# Side-chain swaps in a nanobody against a bacterial aldolase

The surface covered by this nanobody was mostly helical, lined with histidines, lysines and arginines and interspersed with aromatic side chains. It belonged to a protein annotated as 2,4-dihydroxyhept-2-ene-1,7-dioic acid aldolase, from Pseudomonadota. All structures and effects on binding described here were computed, and none was measured at the bench.

Target sequence: MLQSKAVVTTEHASKYLQQLCKHFAHKVSVDYDAARGKVDFPFGDCIMRADEAALTIECSAKTDEELARAQNVIDDHLTRFAWREKPEIAWQA

Starting nanobody: QVQLQESGGGLVQAGGSLRLSCAVSGITVKDNILYWYRQAPGKQRELVAIIDEEGDTDYADSAKGRFTISRDNTKNTVYLQMDNLKPEDTAVYYCNADDGFDDYWGQGTQVTVSS

Modelled complex:
Amino acid sequence: MLQSKAVVTTEHASKYLQQLCKHFAHKVSVDYDAARGKVDFPFGDCIMRADEAALTIECSAKTDEELARAQNVIDDHLTRFAWREKPEIAWQA
Amino acid sequence: QVQLQESGGGLVQAGGSLRLSCAVSGITVKDNILYWYRQAPGKQRELVAIIDEEGDTDYADSAKGRFTISRDNTKNTVYLQMDNLKPEDTAVYYCNADDGFDDYWGQGTQVTVSS
């Protein structure tokens, strides 16, 4: 399994976690609360954690292509939900 | 095939109103997030309004109190009611749908607000 992690600095981490998970729950299996979430995409898994200072996102997949797909879906949606503050999202292995 | 077609744009005097429509096919508006964006000449495209799967809405600060996003699930259509229009609202308005994996854009409708 290939893995990648992003730590997004924000005071709104729980809000974004819940927005992401609520949205994805319409399409895939999701288990979440105000502090943690797990999203089971067809192409990989993403685990999220929120505290007062950051949203942490870990994605895992079997291939580089599937991992990039998971990262792109997260990037696209988080950028849209966080449109007011426009936080930086940087993925690291 | 997913298609989004905007309509209802036009020329209106400042203080006037317009209602934009976005007819959606290929996906259902009740199961997806729908957005209105706009792009003025020489500017970046900017978000105007959001309606999510639960019907909850959000607005850009420039649109709050003047614009209302809504949907009709039986017609599979999303609307943007624009009241108290100002010249700075002049732009091409785009409908955008997000199905959780991909997003889809309409071709846009021109709104021109004269003073």

Residues are numbered sequentially along each chain, without an antibody numbering scheme. In the starting model, the binder's CDR1 placed I33 against target H23 and F81. Acidic residues in CDR2 paired with target K22 and R84, while CDR3 reached target H77 and R80 and laid its F101 on a largely hydrophobic patch. Each step made one swap in the best design so far and was judged against that design.

1. The Y59F variant showed essentially unchanged predicted binding, and the swap was not kept. In CDR2, Y59 had made a backbone hydrogen bond to target R84, whereas phenylalanine only grazed target W83 and R84. Neither that bond nor the tyrosine hydroxyl seemed to count for much.

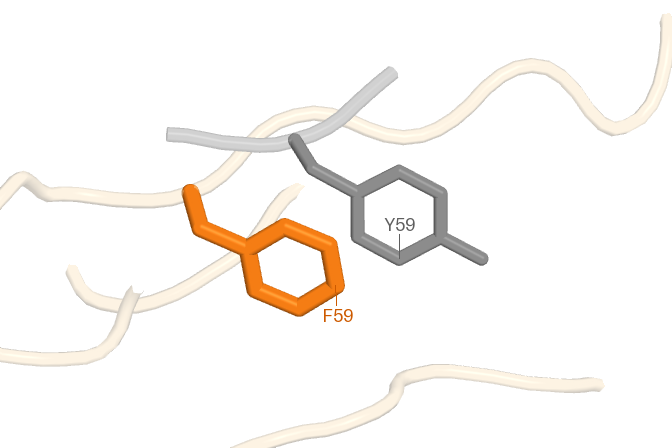
Y59F is shown with the old side chain in gray and the new in orange, with no target residue (blue in other close-ups) near enough to be drawn. Dashes in these pictures mark polar contacts in a single prediction; the text counts only contacts that most of the models share.

2. Where D58E was made, the modelled affinity was roughly preserved, and the starting design stayed in place. The CDR2 aspartate had formed a salt bridge with target R84. Glutamate, one methylene longer, instead paired with target K15 and hydrogen-bonded to target Q19 and W83, apparently an even trade of polar partners.

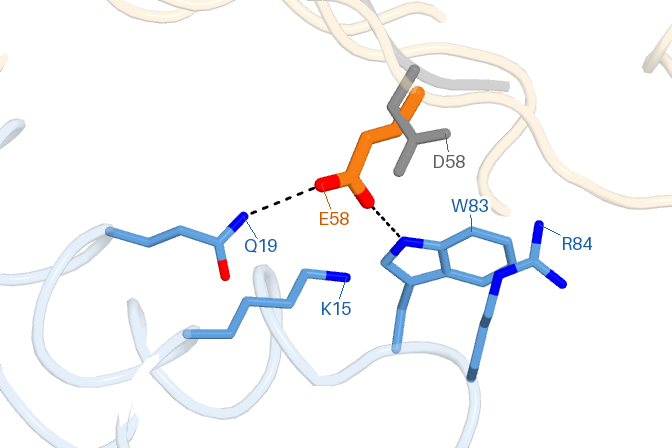
D58E is shown with target K15, Q19, W83 and R84.

3. With D99A, recognition of the target was predicted to improve greatly, and this became the best design so far. The CDR3 residue only brushed target K27, before and after. Next door, however, binder G100 gained a backbone hydrogen bond to target H77, while framework A60 lost contact with target W83. The benefit was probably indirect, with alanine letting an acid-rich loop settle differently.

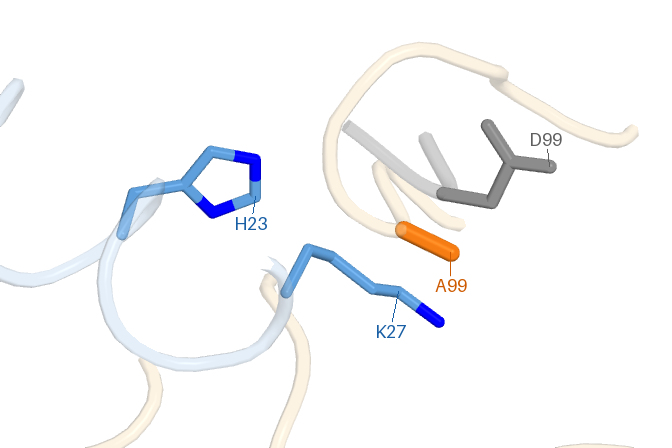
D99A is shown with target H23 and K27.

4. Modelled next was E53H, which appeared to leave binding about where it was and was not retained. In CDR2, glutamate had hydrogen-bonded to target H23 and rested against target H26. Histidine did both and also leaned on H23, so a polar ring seemed an adequate substitute and the negative charge dispensable.

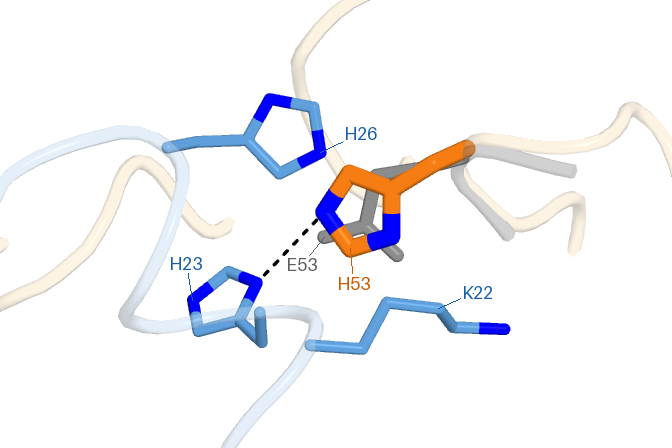
E53H is shown with target K22, H23 and H26.

5. The E54P variant was predicted to engage the target far less strongly than the best design so far, and was dropped. The CDR2 glutamate had lain along target K22, which proline scarcely reached. Removing an acid from beside a lysine could explain the loss, as could the restriction proline places on a loop's backbone.

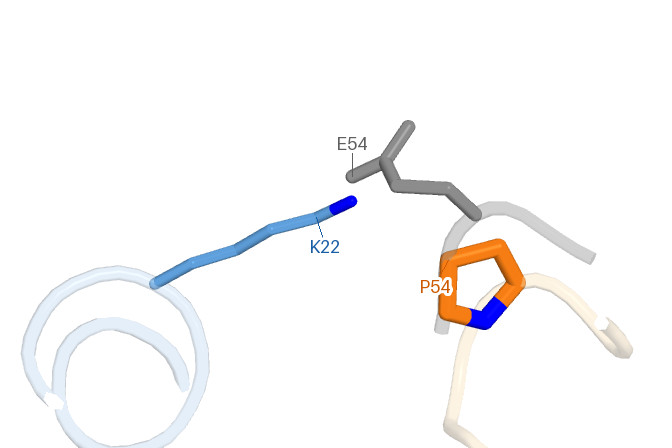
E54P is shown with target K22.

6. The K30D variant showed much improved computed binding and was carried forward with D99A. The CDR1 lysine had no lasting contact with the target, and aspartate only skimmed target H26. Neighboring binder D31 gained a hydrogen bond to that histidine, although binder D61 lost a salt bridge to target R84. Reversing a positive charge near such a basic surface plausibly helped, even without a direct ion pair.

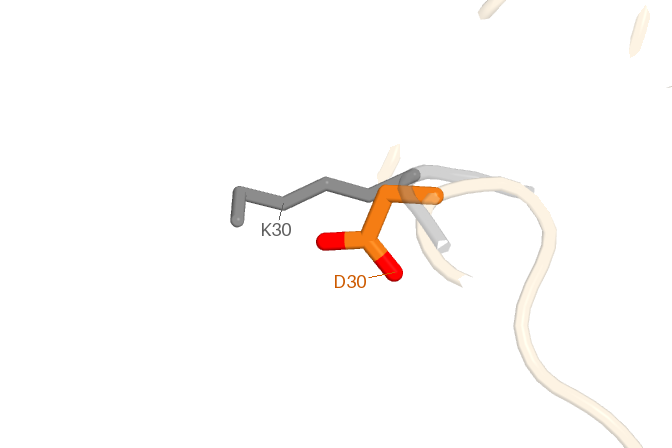
K30D is shown with no target residue near enough to be drawn.

7. Where D58Y was made, predicted affinity fell sharply, so aspartate stayed. Tyrosine gave up the salt bridge from CDR2 to target R84 and found no stable partner. Framework Y37 also lost its hydrogen bond to target R80, and renewed pairing of binder D61 with target R84 did not compensate. Since glutamate had been tolerated, the position appeared to prefer an acid.

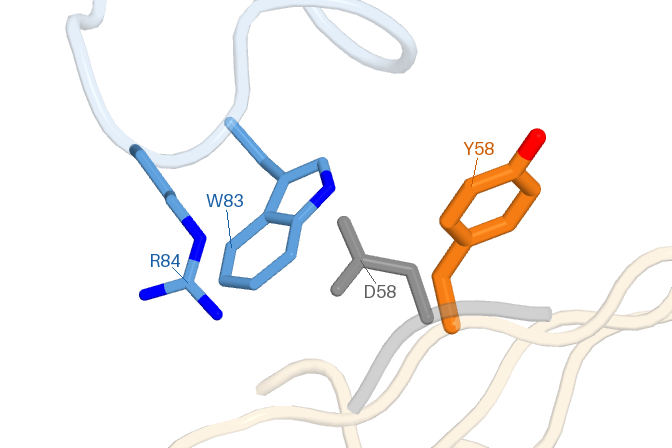
D58Y is shown with target W83 and R84.

8. With E53L, recognition was expected to deteriorate badly, and the swap was discarded. Leucine still touched target H26 but lost both the hydrogen bond and the close contact with target H23. Gains elsewhere, between binder D61 and target R84 and between binder F101 and target F24, did not rescue it. Set beside the histidine result, this suggested that a hydrogen-bonding group mattered here.

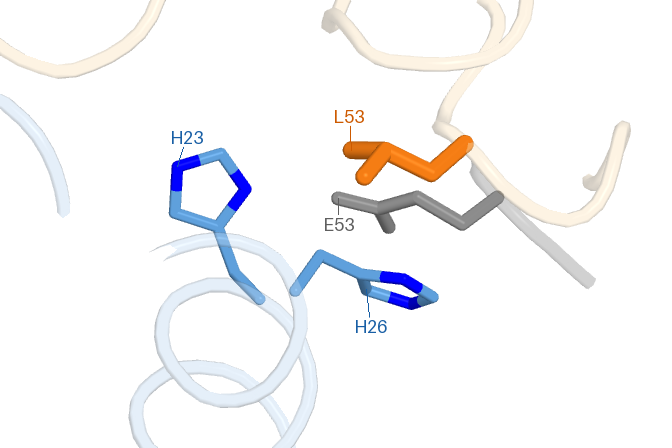
E53L is shown with target H23 and H26.

9. When I33S was modelled, it appeared to impair binding severely and was rejected. The CDR1 isoleucine had nestled against target H23 and F81, while the small, polar serine hardly met H23. Binder D31 lost its hydrogen bond to target H26, and binder E53 its packing against target H23. CDR3 gained polar links to target H23, R69 and R80, but these apparently could not replace the hydrophobic fit.

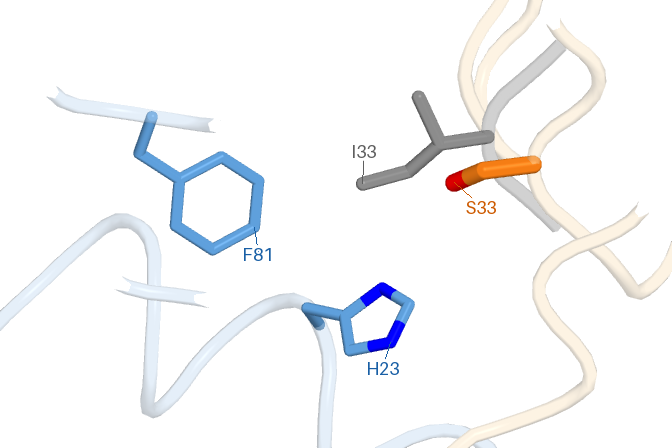
I33S is shown with target H23 and F81.

10. The Y35F variant engaged the target less strongly in the prediction than the best design so far did, so tyrosine remained. Either ring at this CDR1 position lay against target R80. The result pointed to a role for the hydroxyl, but the contacts did not reveal one.

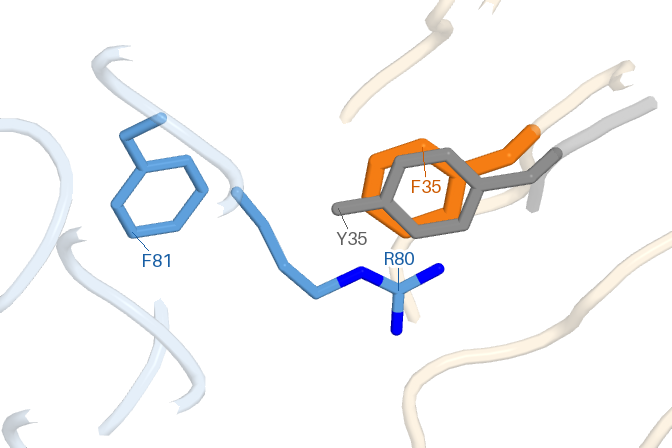
Y35F is shown with target R80 and F81.

11. The I33F variant showed greatly reduced predicted binding and was set aside. Like isoleucine, phenylalanine contacted target H23 and F81. In the binder's framework, though, Y37 lost its hydrogen bond to target R80 and A60 came against target W83. The larger ring may have nudged the binder out of its preferred seating.

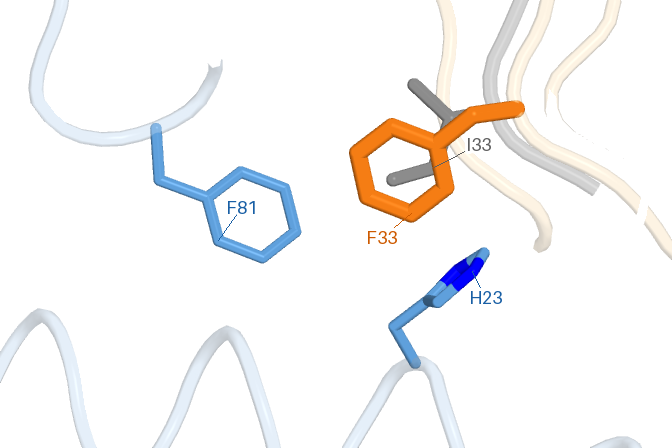
I33F is shown with target H23 and F81.

12. Where I33V was made, computed affinity dropped steeply, and isoleucine was kept. Valine, only one carbon smaller, held on to target H23 but no longer reached F81. The hydrogen bond from binder Y37 to target R80 disappeared, as did the packing of binder E53 against target H23. Together, the swaps at this position implied that it needed a particular size and shape as well as hydrophobicity.

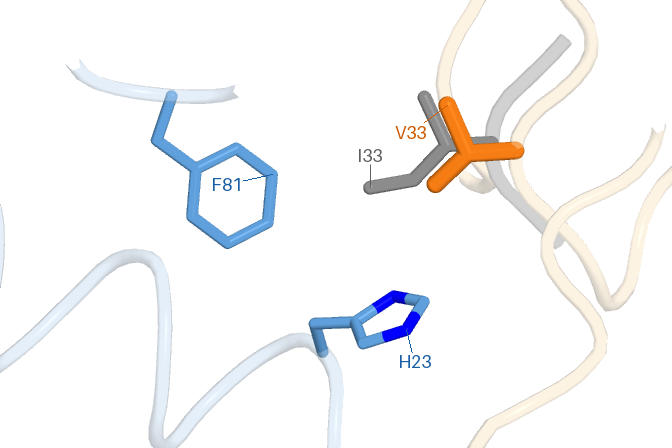
I33V is shown with target H23 and F81.

13. With N96D, recognition was predicted to deteriorate, and the swap was not adopted. At the base of CDR3, a hydrogen bond to target R80 became a salt bridge, which does not itself explain a loss. With binder D98 and D103 nearby, another acid may have crowded too much negative charge together.

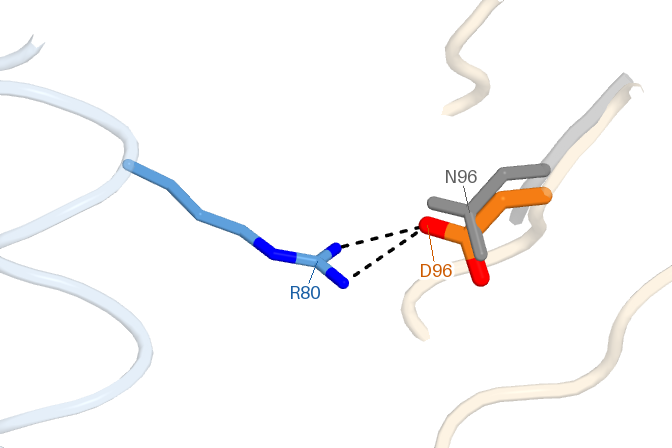
N96D is shown with target R80.

14. Modelling G100V suggested greatly enhanced binding, and it joined K30D and D99A in the best design so far. The CDR3 glycine had offered a backbone hydrogen bond to target H77. Valine instead pressed against target H23, F24 and K27. It probably filled space that glycine had left empty, where two rings and a lysine's aliphatic stem would suit a nonpolar side chain.

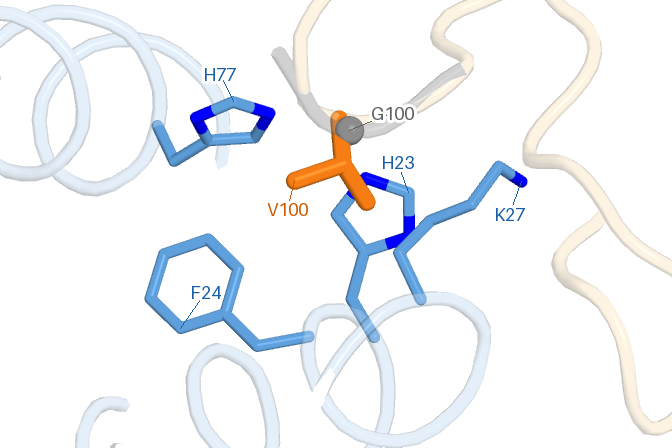
G100V is shown with target H23, F24, K27 and H77.

15. The E53Y variant was computed to engage the target less strongly than the best design so far, and glutamate stayed. Tyrosine preserved the hydrogen bond to target H23 and the contacts with H23 and H26. However, binder D31 no longer rested on target H26, nor binder E54 on target K22. Hydrogen bonding alone thus seemed insufficient, perhaps because the bulky ring disturbed its neighbors.

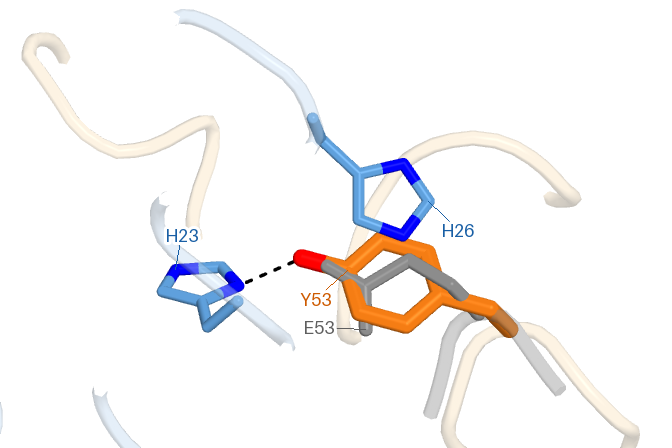
E53Y is shown with target H23 and H26.

16. The N32V variant showed about the same predicted binding and was not taken up. The CDR1 asparagine had hydrogen-bonded to target K27, whereas valine made no persistent contact, and binder D31 also eased away from target H26. Those interactions appeared to contribute little on balance.

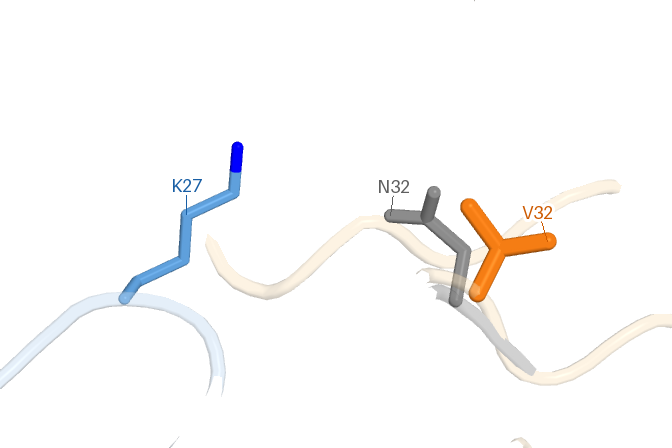
N32V is shown with target K27.

The best design overall was K30D+D99A+G100V. It was predicted to bind far better than the starting nanobody, and its interface was modelled with confidence.

Final nanobody: QVQLQESGGGLVQAGGSLRLSCAVSGITVDDNILYWYRQAPGKQRELVAIIDEEGDTDYADSAKGRFTISRDNTKNTVYLQMDNLKPEDTAVYYCNADAVFDDYWGQGTQVTVSS

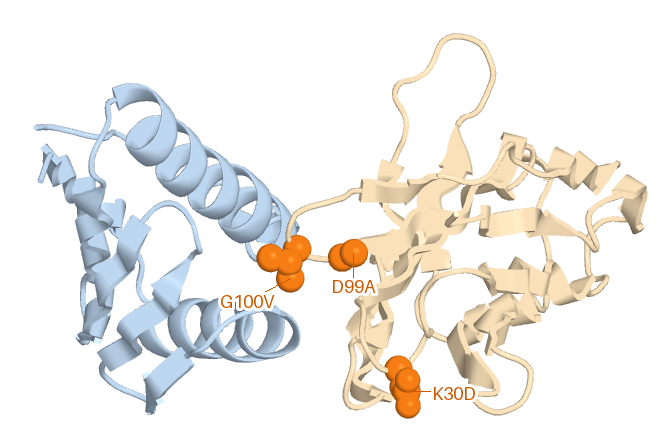
The final complex is shown with the target in pale blue, the binder in pale orange and the side chains that differ from the start as orange spheres.

Against this target, the predictions favored an acidic binder with closely fitted hydrophobic side chains around target H23. The clearest nonpolar anchors were binder I33, where serine, valine and phenylalanine all fared much worse, and V100. Binder F101 covered target V28, F41, P42, F43 and V73, and binder D98 and D103 paired with target R80, although no swap tested these three.

Elsewhere on the binder, the predictions favored an acid at 58, glutamate over proline at 54, and a moderately sized hydrogen-bonding side chain, glutamate or histidine, at 53. They also preferred aspartate at 30 and alanine at 99, which seemed to act indirectly, while positions 32 and 59 tolerated the swaps tried. They argued against leucine or tyrosine at 53, tyrosine at 58 and removal of the Y35 hydroxyl. Even on this basic surface, negative charge had to be well placed: the models rewarded it at binder position 30 but preferred neutral side chains at 96 and 99.